Side-chain replacements in a minibinder against S-adenosylmethionine decarboxylase proenzyme

The target is S-adenosylmethionine decarboxylase proenzyme from unclassified Armatimonadota: MGSHLLVELYGCDGRSLEQEAFVRDAMVEAAKRSNASVVTDSFHEFKPYGVSGAVIIQESHFTIHTWPEHGYAAIDLFYCSSTVAVDEAVRTLQQRFGAARTSYLLVRRGLQGEVER

The starting design is a helical minibinder of 93 residues: SAARRAALAIIRDPRWHKAAERVDLSSVERVRELGDALVDFVDDPNDNIRGRAFVTLIILVKKGEKASPEVQRVLDELHRRAFEVKMAWRRRQ

Structure prediction before any mutation:
Amino acid sequence: MGSHLLVELYGCDGRSLEQEAFVRDAMVEAAKRSNASVVTDSFHEFKPYGVSGAVIIQESHFTIHTWPEHGYAAIDLFYCSSTVAVDEAVRTLQQRFGAARTSYLLVRRGLQGEVER
Amino acid sequence: SAARRAALAIIRDPRWHKAAERVDLSSVERVRELGDALVDFVDDPNDNIRGRAFVTLIILVKKGEKASPEVQRVLDELHRRAFEVKMAWRRRQ
């Protein structure tokens, strides 16, 4: 049973979003501040611009994709445990990337059951 | 299909990120077939399958830095396709 939070960061510092190491460090910090146990990570710069990557945590993962030229990042926070403080992860990423605006949507899975309750 | 079964074998492995790191990248054709199957899973209704499929492609792209130029090009294409599928899925939510 898990949760999936879709996060959009707008108005970010483009310089931060294009640097793979900065993005990786921000994502790992966000995972740690959310009380997640980090297992490993994998990040990649792609053409023409941007970083795509994941932090693998105990039983789940966080992902990010950046568009430095638009100051935009698309983030997925997958988590299974109620001990994951997802709001702390979002706050950390807002701060690290200097987001001017953030929007999010919680996508429910597992026990989301119009069929079974 | 054999490629679809291979993709699921990685995704459902208890140590799926280790399984992804062990994928053989020596055959362009096999990389393309596996990658096409992974792309199909990027909008799967199951959160674990969906997320692991995409992250597996990220891992393969990173591993592919040591592969042939042709494998690198195929992995880059697969990553871009998977990204488009993921963004379309997000827009539907």

The site lies mostly on the target's beta strands, which present nonpolar side chains such as L6, F46, I56 and W67 among histidines, serines and acidic residues. The binder meets them with its second, fourth and fifth helices. All structures and changes in binding here come from computation, not measurement. Replacements are always in the binder, and each variant is compared with the parent, the best design so far.

Is the K62T variant predicted to bind the target more tightly than the parent does? No, about as tightly. In helix 4, binder K62 forms a salt bridge with target E20. Threonine gives that up for a hydrogen bond to target S42, while binder E65 gains one to target H44. The new bonds may offset the lost charge pair. The parent stays.

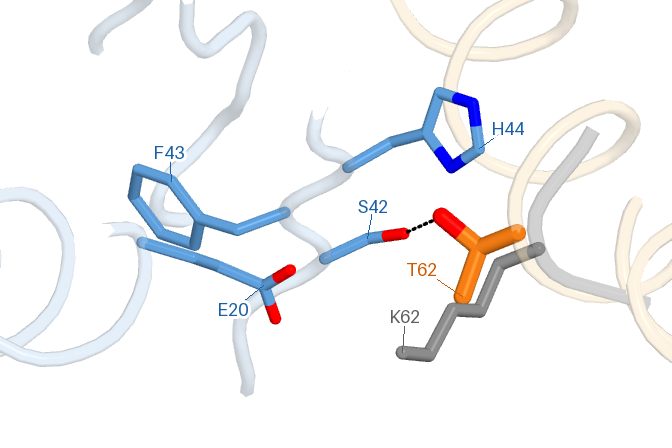
K62T beside target E20, S42, F43 and H44, with the old side chain gray, the new one orange and target residues blue. The close-ups each come from a single predicted structure, whose polar contacts are dashed; a bond that most other predictions lack is treated as absent in the text.

Can H17K, I58L and K86R together be regarded as beneficial for engaging the target? No, they are predicted to be highly detrimental. In helix 5, binder K86 hydrogen-bonds to target T63 and H65 and pairs with target D76. Arginine keeps only the salt bridge, perhaps because its broad tip fits differently. In helix 2, binder position 17 loses target V39 and binder W16 loses target I56, while binder L58 in helix 4 stays by target S42 and G53. No single replacement can be blamed, and none is kept.

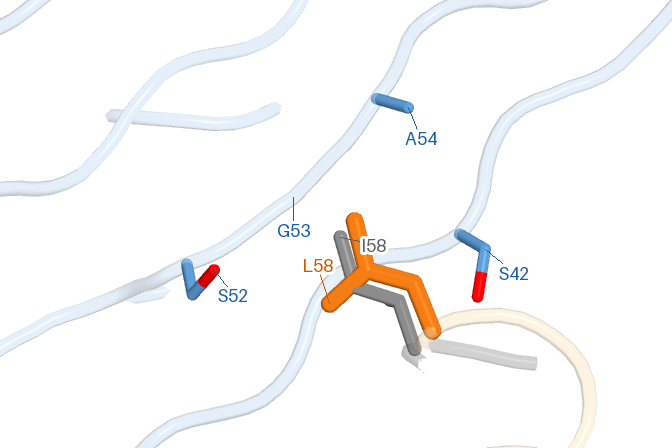
I58L beside target S42, S52, G53 and A54.

Would a variant with P45L and R90A bind more tightly or more loosely than the parent? More loosely, by prediction. Binder R90, in helix 5, lies against target L6 and A74, hydrogen-bonds to the backbone of target V7 and I75, and forms salt bridges with target E8 and D76. Alanine retains only the L6 contact, and binder K86, M87 and Q93 also lose contacts. The new loop leucine merely grazes target R109, so the missing arginine is the likelier cause. Both are dropped.

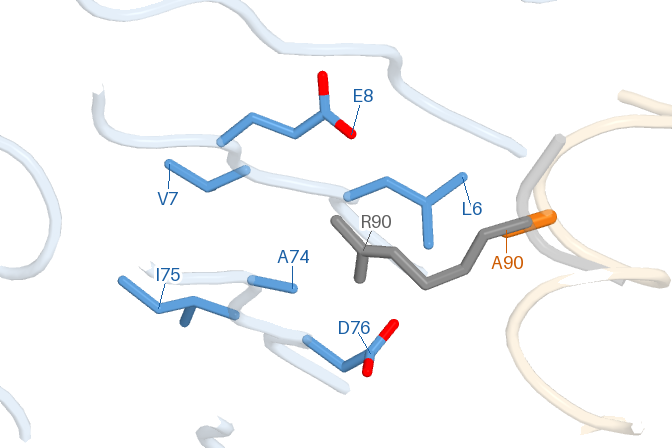
R90A beside target L6, V7, E8, A74, I75 and D76.

What does R80D do to binding? Nothing notable; predicted binding holds steady. Binder R80, in helix 5, only brushes target K47, and aspartate makes no lasting contact. An acid near a lysine might attract it, but no stable pair forms. The parent keeps R80.

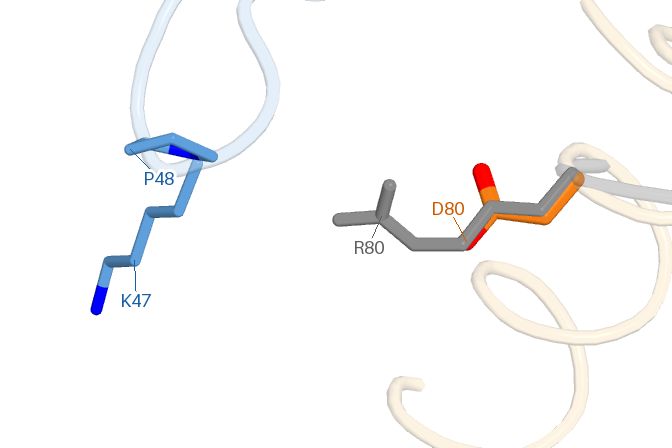
R80D beside target K47 and P48.

How does R80E alter the interaction with the target? It leaves the modelled interaction essentially unaltered. Glutamate reaches one carbon farther than aspartate, yet it too gives up the faint touch on target K47 without finding a partner. This position appears peripheral, and the parent stands.

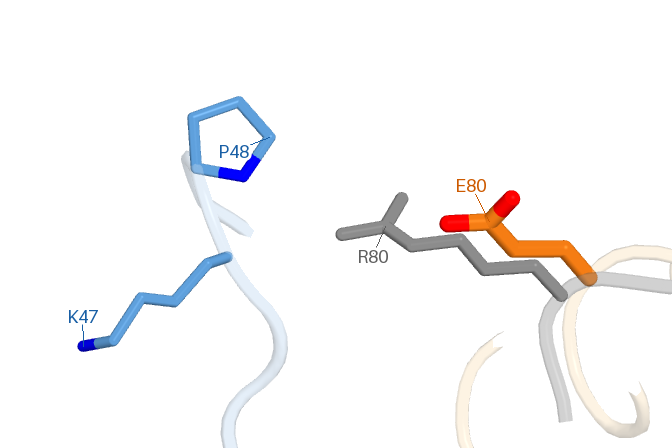
R80E beside target K47 and P48.

Does the variant with V61Q, K86E and R90K bind more tightly than the parent? No, it is predicted to bind far less tightly. In helix 4, binder Q61 rests on target H44 as valine does. Binder E86, however, replaces a salt bridge and hydrogen bonds with a negative charge close to target D76. Binder K90 pairs with that aspartate but lacks arginine's bonds to target E8 and the backbone. Repulsion and lost bonding probably both contribute, and the variant is discarded.

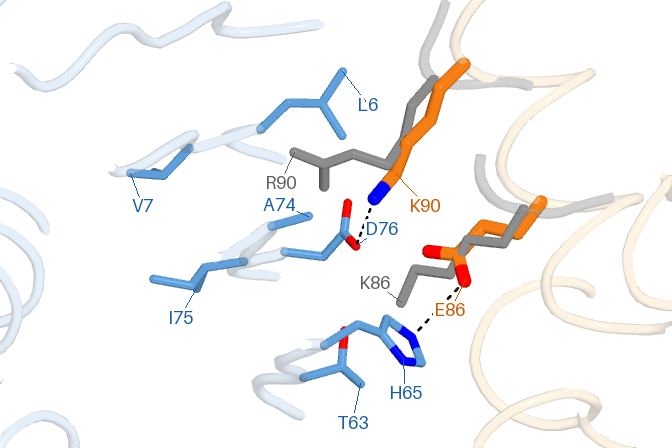
R90K and K86E beside target L6, V7, T63, H65, A74, I75 and D76.

Is the combination of W16I, D47E and I58H beneficial for engaging the target? No, it is computed to be detrimental. Binder H58 adds hydrogen bonds to target S42, S52 and G53 where isoleucine simply packs, and binder E47 in helix 4 trades target R109 for H4. But the smaller binder I16 no longer reaches target I56, and binder H17, V55 and W89 lose packing as well. New polar bonds, which cost the shedding of water, may not repay these losses. The parent is retained.

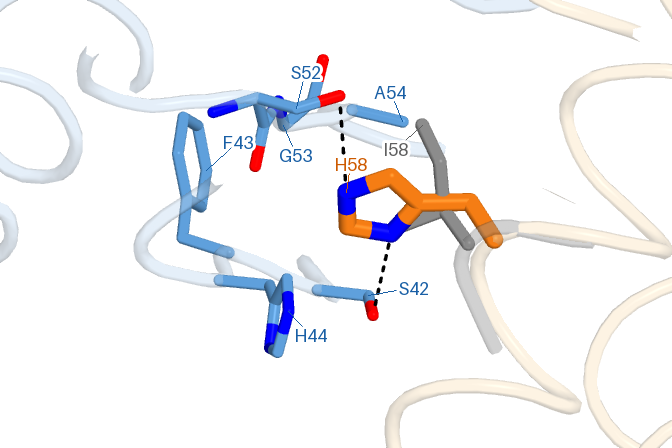
I58H beside target S42, F43, H44, S52, G53 and A54.

With D47V and V55Y, is binding tighter or looser than the parent's? Much looser, according to the prediction. Binder V55, in helix 4, nestles against target A54, I56 and H61, and tyrosine loses the H61 contact. Binder V47 keeps target F78 and exchanges R109 for H4. These modest shifts hardly explain so large a drop, though the ring may be too bulky for the space. Neither replacement is kept.

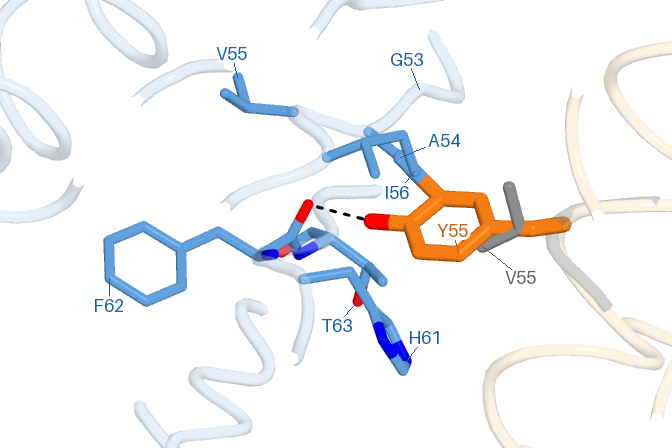
Binder V55Y beside target G53, A54, I56, H61 and T63.

What does V55A do to binding? It weakens predicted binding. Alanine still meets target H61 but lacks the two methyl groups with which valine also packs against target A54 and I56. In this parent, that nonpolar contact seems useful, and valine stays.

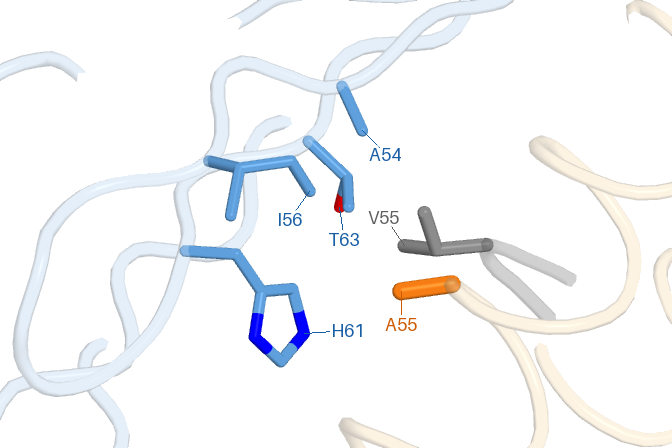
V55A beside target A54, I56, H61 and T63.

How does R90K alone alter the interaction? The computed interaction is diminished. Lysine preserves the charge, yet here it only lies against target L6, without arginine's salt bridges or backbone hydrogen bonds. Gains by binder V61 and E65 around target H44 and F46 do not compensate. The site apparently suits arginine's flat guanidinium group, which donates hydrogen bonds in several directions. Binder R90 remains.

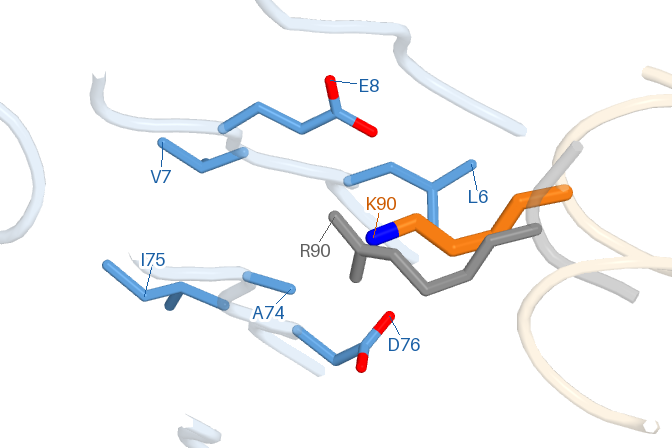
R90K beside target L6, V7, E8, A74, I75 and D76.

Does the variant with D76H and F83H bind more tightly than the parent? Yes, it is predicted to bind more tightly. Both positions are in helix 5. Binder D76, distinct from the target's D76, has no stable contact, whereas histidine there grazes target E45. Binder H83 keeps phenylalanine's packing on target H65 and W67 and adds F46. Either the wider packing or the removal of an acid near target E45 could be responsible. This variant becomes the parent.

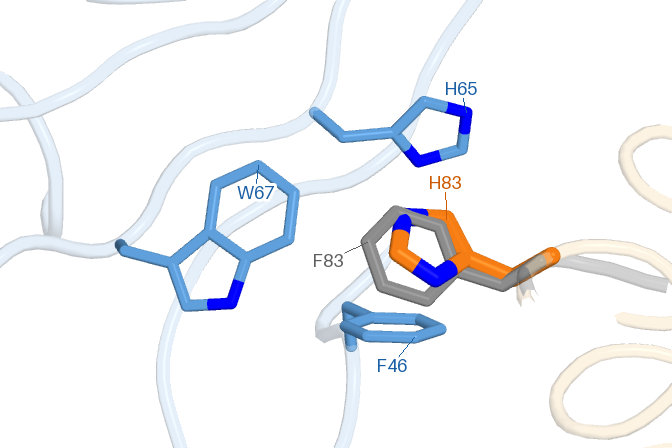
F83H beside target F46, H65 and W67.

Can H79Y with H83Y be regarded as beneficial? No, the pair is inconsequential in the prediction. In helix 5, binder Y79 keeps histidine's hydrogen bond to target S52 and adds one to H65, but leaves H44. Binder Y83 exchanges target F46 for Y49, and binder M87 loses target W67. The larger rings seem to redistribute contacts without net gain, so the parent keeps both histidines.

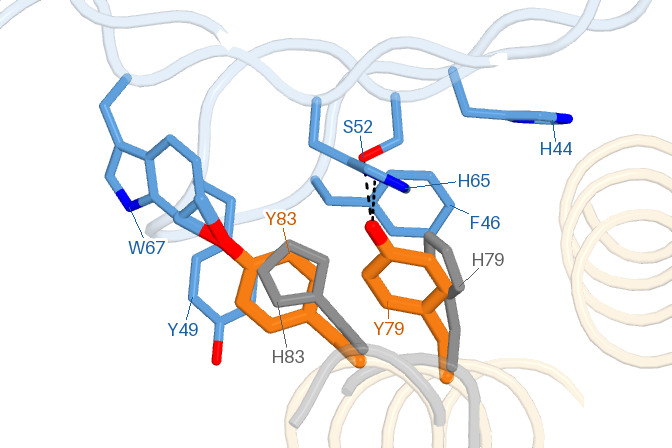
H79Y and H83Y beside target H44, F46, Y49, S52, H65 and W67.

Would R22S, V55A and H83V together make binding tighter or looser? Tighter than the parent's, as modelled. Binder position 22, in helix 2, has no stable target contact before or after. Binder A55 only skims target A54, H61 and T63, and binder V83 keeps target H65 and W67 but loses F46. Elsewhere, binder W16 and the backbone of binder G51 gain contacts with target H61, and binder R50 regains a hydrogen bond to target H4. Smaller side chains may let the helices settle differently. Since V55A alone is unfavorable in the earlier parent, the credit belongs to the set, and all three pass into the new parent.

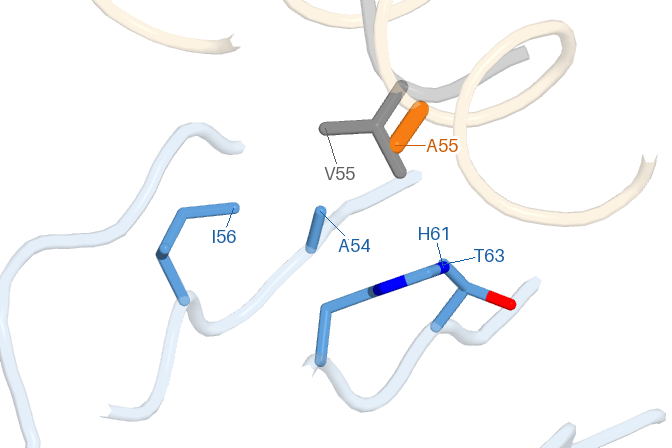
V55A beside target A54, I56, H61 and T63.

What do H17L, D47E and H79S do to binding? They greatly weaken it in the prediction. Binder H79 packs against target F46 and hydrogen-bonds to S52, while serine offers only a hydrogen bond to target H44. Binder E47 keeps this parent's salt bridge with target R109 but leaves F78, and binder L17 still meets target I56. Lost packing on the two phenylalanines is a plausible cause, though the effects cannot be separated. The variant is set aside.

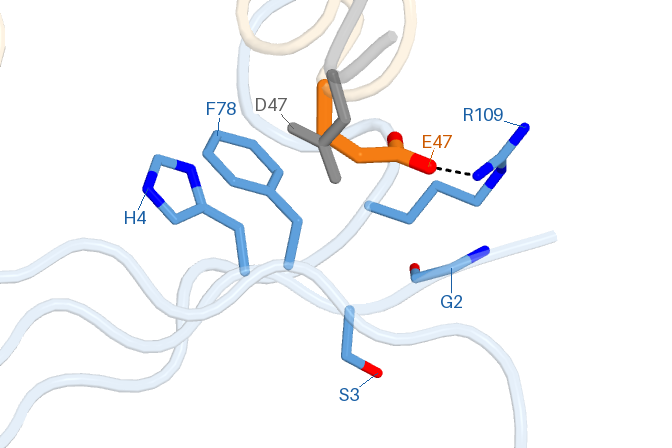
D47E beside target G2, S3, H4, F78 and R109.

How does D36E alter the interaction? The predicted interaction is about the same. Binder position 36 is in helix 3, where neither acid makes steady contact with the target, so the extra carbon presumably has little to act on. The parent is unchanged.

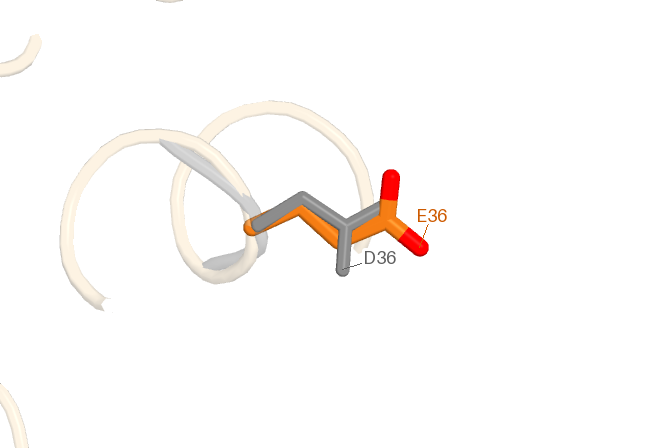
D36E, with no target residue near enough to be drawn.

Does the F54Y variant bind more tightly than the parent does? Yes, tighter binding is predicted. In helix 4, binder F54 rests on target T63. Tyrosine preserves that packing and adds a hydrogen bond to target S52, suggesting that its hydroxyl finds a partner at little cost to the ring's fit. Binder I58 also gains target T63, and binder K62 bonds to the backbone of target F43, although binder E65 comes near the like-charged target E20. F54Y is kept.

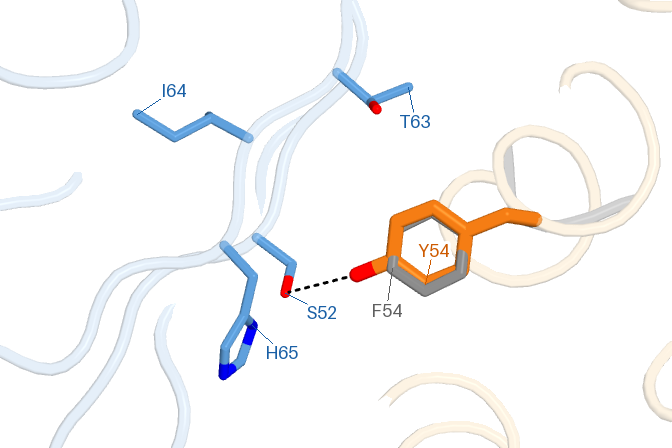
F54Y beside target S52, T63, I64 and H65.

The best design overall carries R22S, F54Y, V55A, D76H and F83V, has a confidently modelled interface, and is predicted to bind far better than the start: SAARRAALAIIRDPRWHKAAESVDLSSVERVRELGDALVDFVDDPNDNIRGRAYATLIILVKKGEKASPEVQRVLHELHRRAVEVKMAWRRRQ

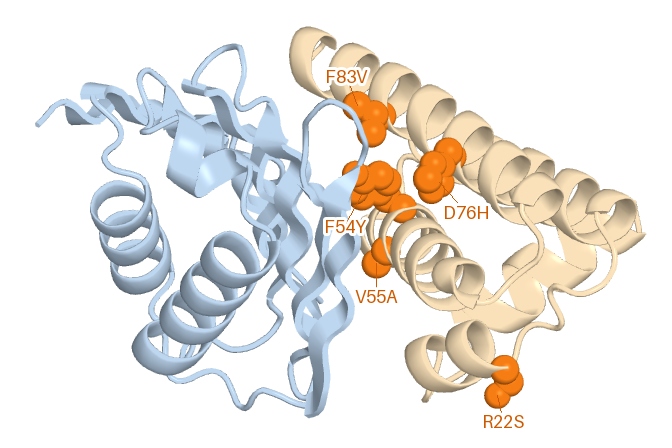
The final complex, with the target pale blue, the binder pale orange and side chains that differ from the start as orange spheres.

For this target, the predictions favor arginine at binder position 90, reaching target E8, D76 and the nearby backbone. Less directly, they favor lysine at binder position 86 beside the same aspartate. Binder M87 and W89 supply the surrounding packing, and binder W16 covers target I56 and H61. Around target F46 and S52, the favored binder has tyrosine at 54 and a hydrogen-bonding ring, histidine or tyrosine, at 79. Histidine at binder position 76 and small nonpolar side chains at 55 and 83 are favored in combination, with no gain shown for any one alone.

The predictions argue against shortening binder R90, even to lysine, and against trimming binder V55 by itself in the starting design. Combined variants also caution against an acid at binder position 86, a large ring at 55, and removing the rings at 16 or 79. Binder positions 36, 62 and 80 tolerate the replacements tried, with little change in predicted binding.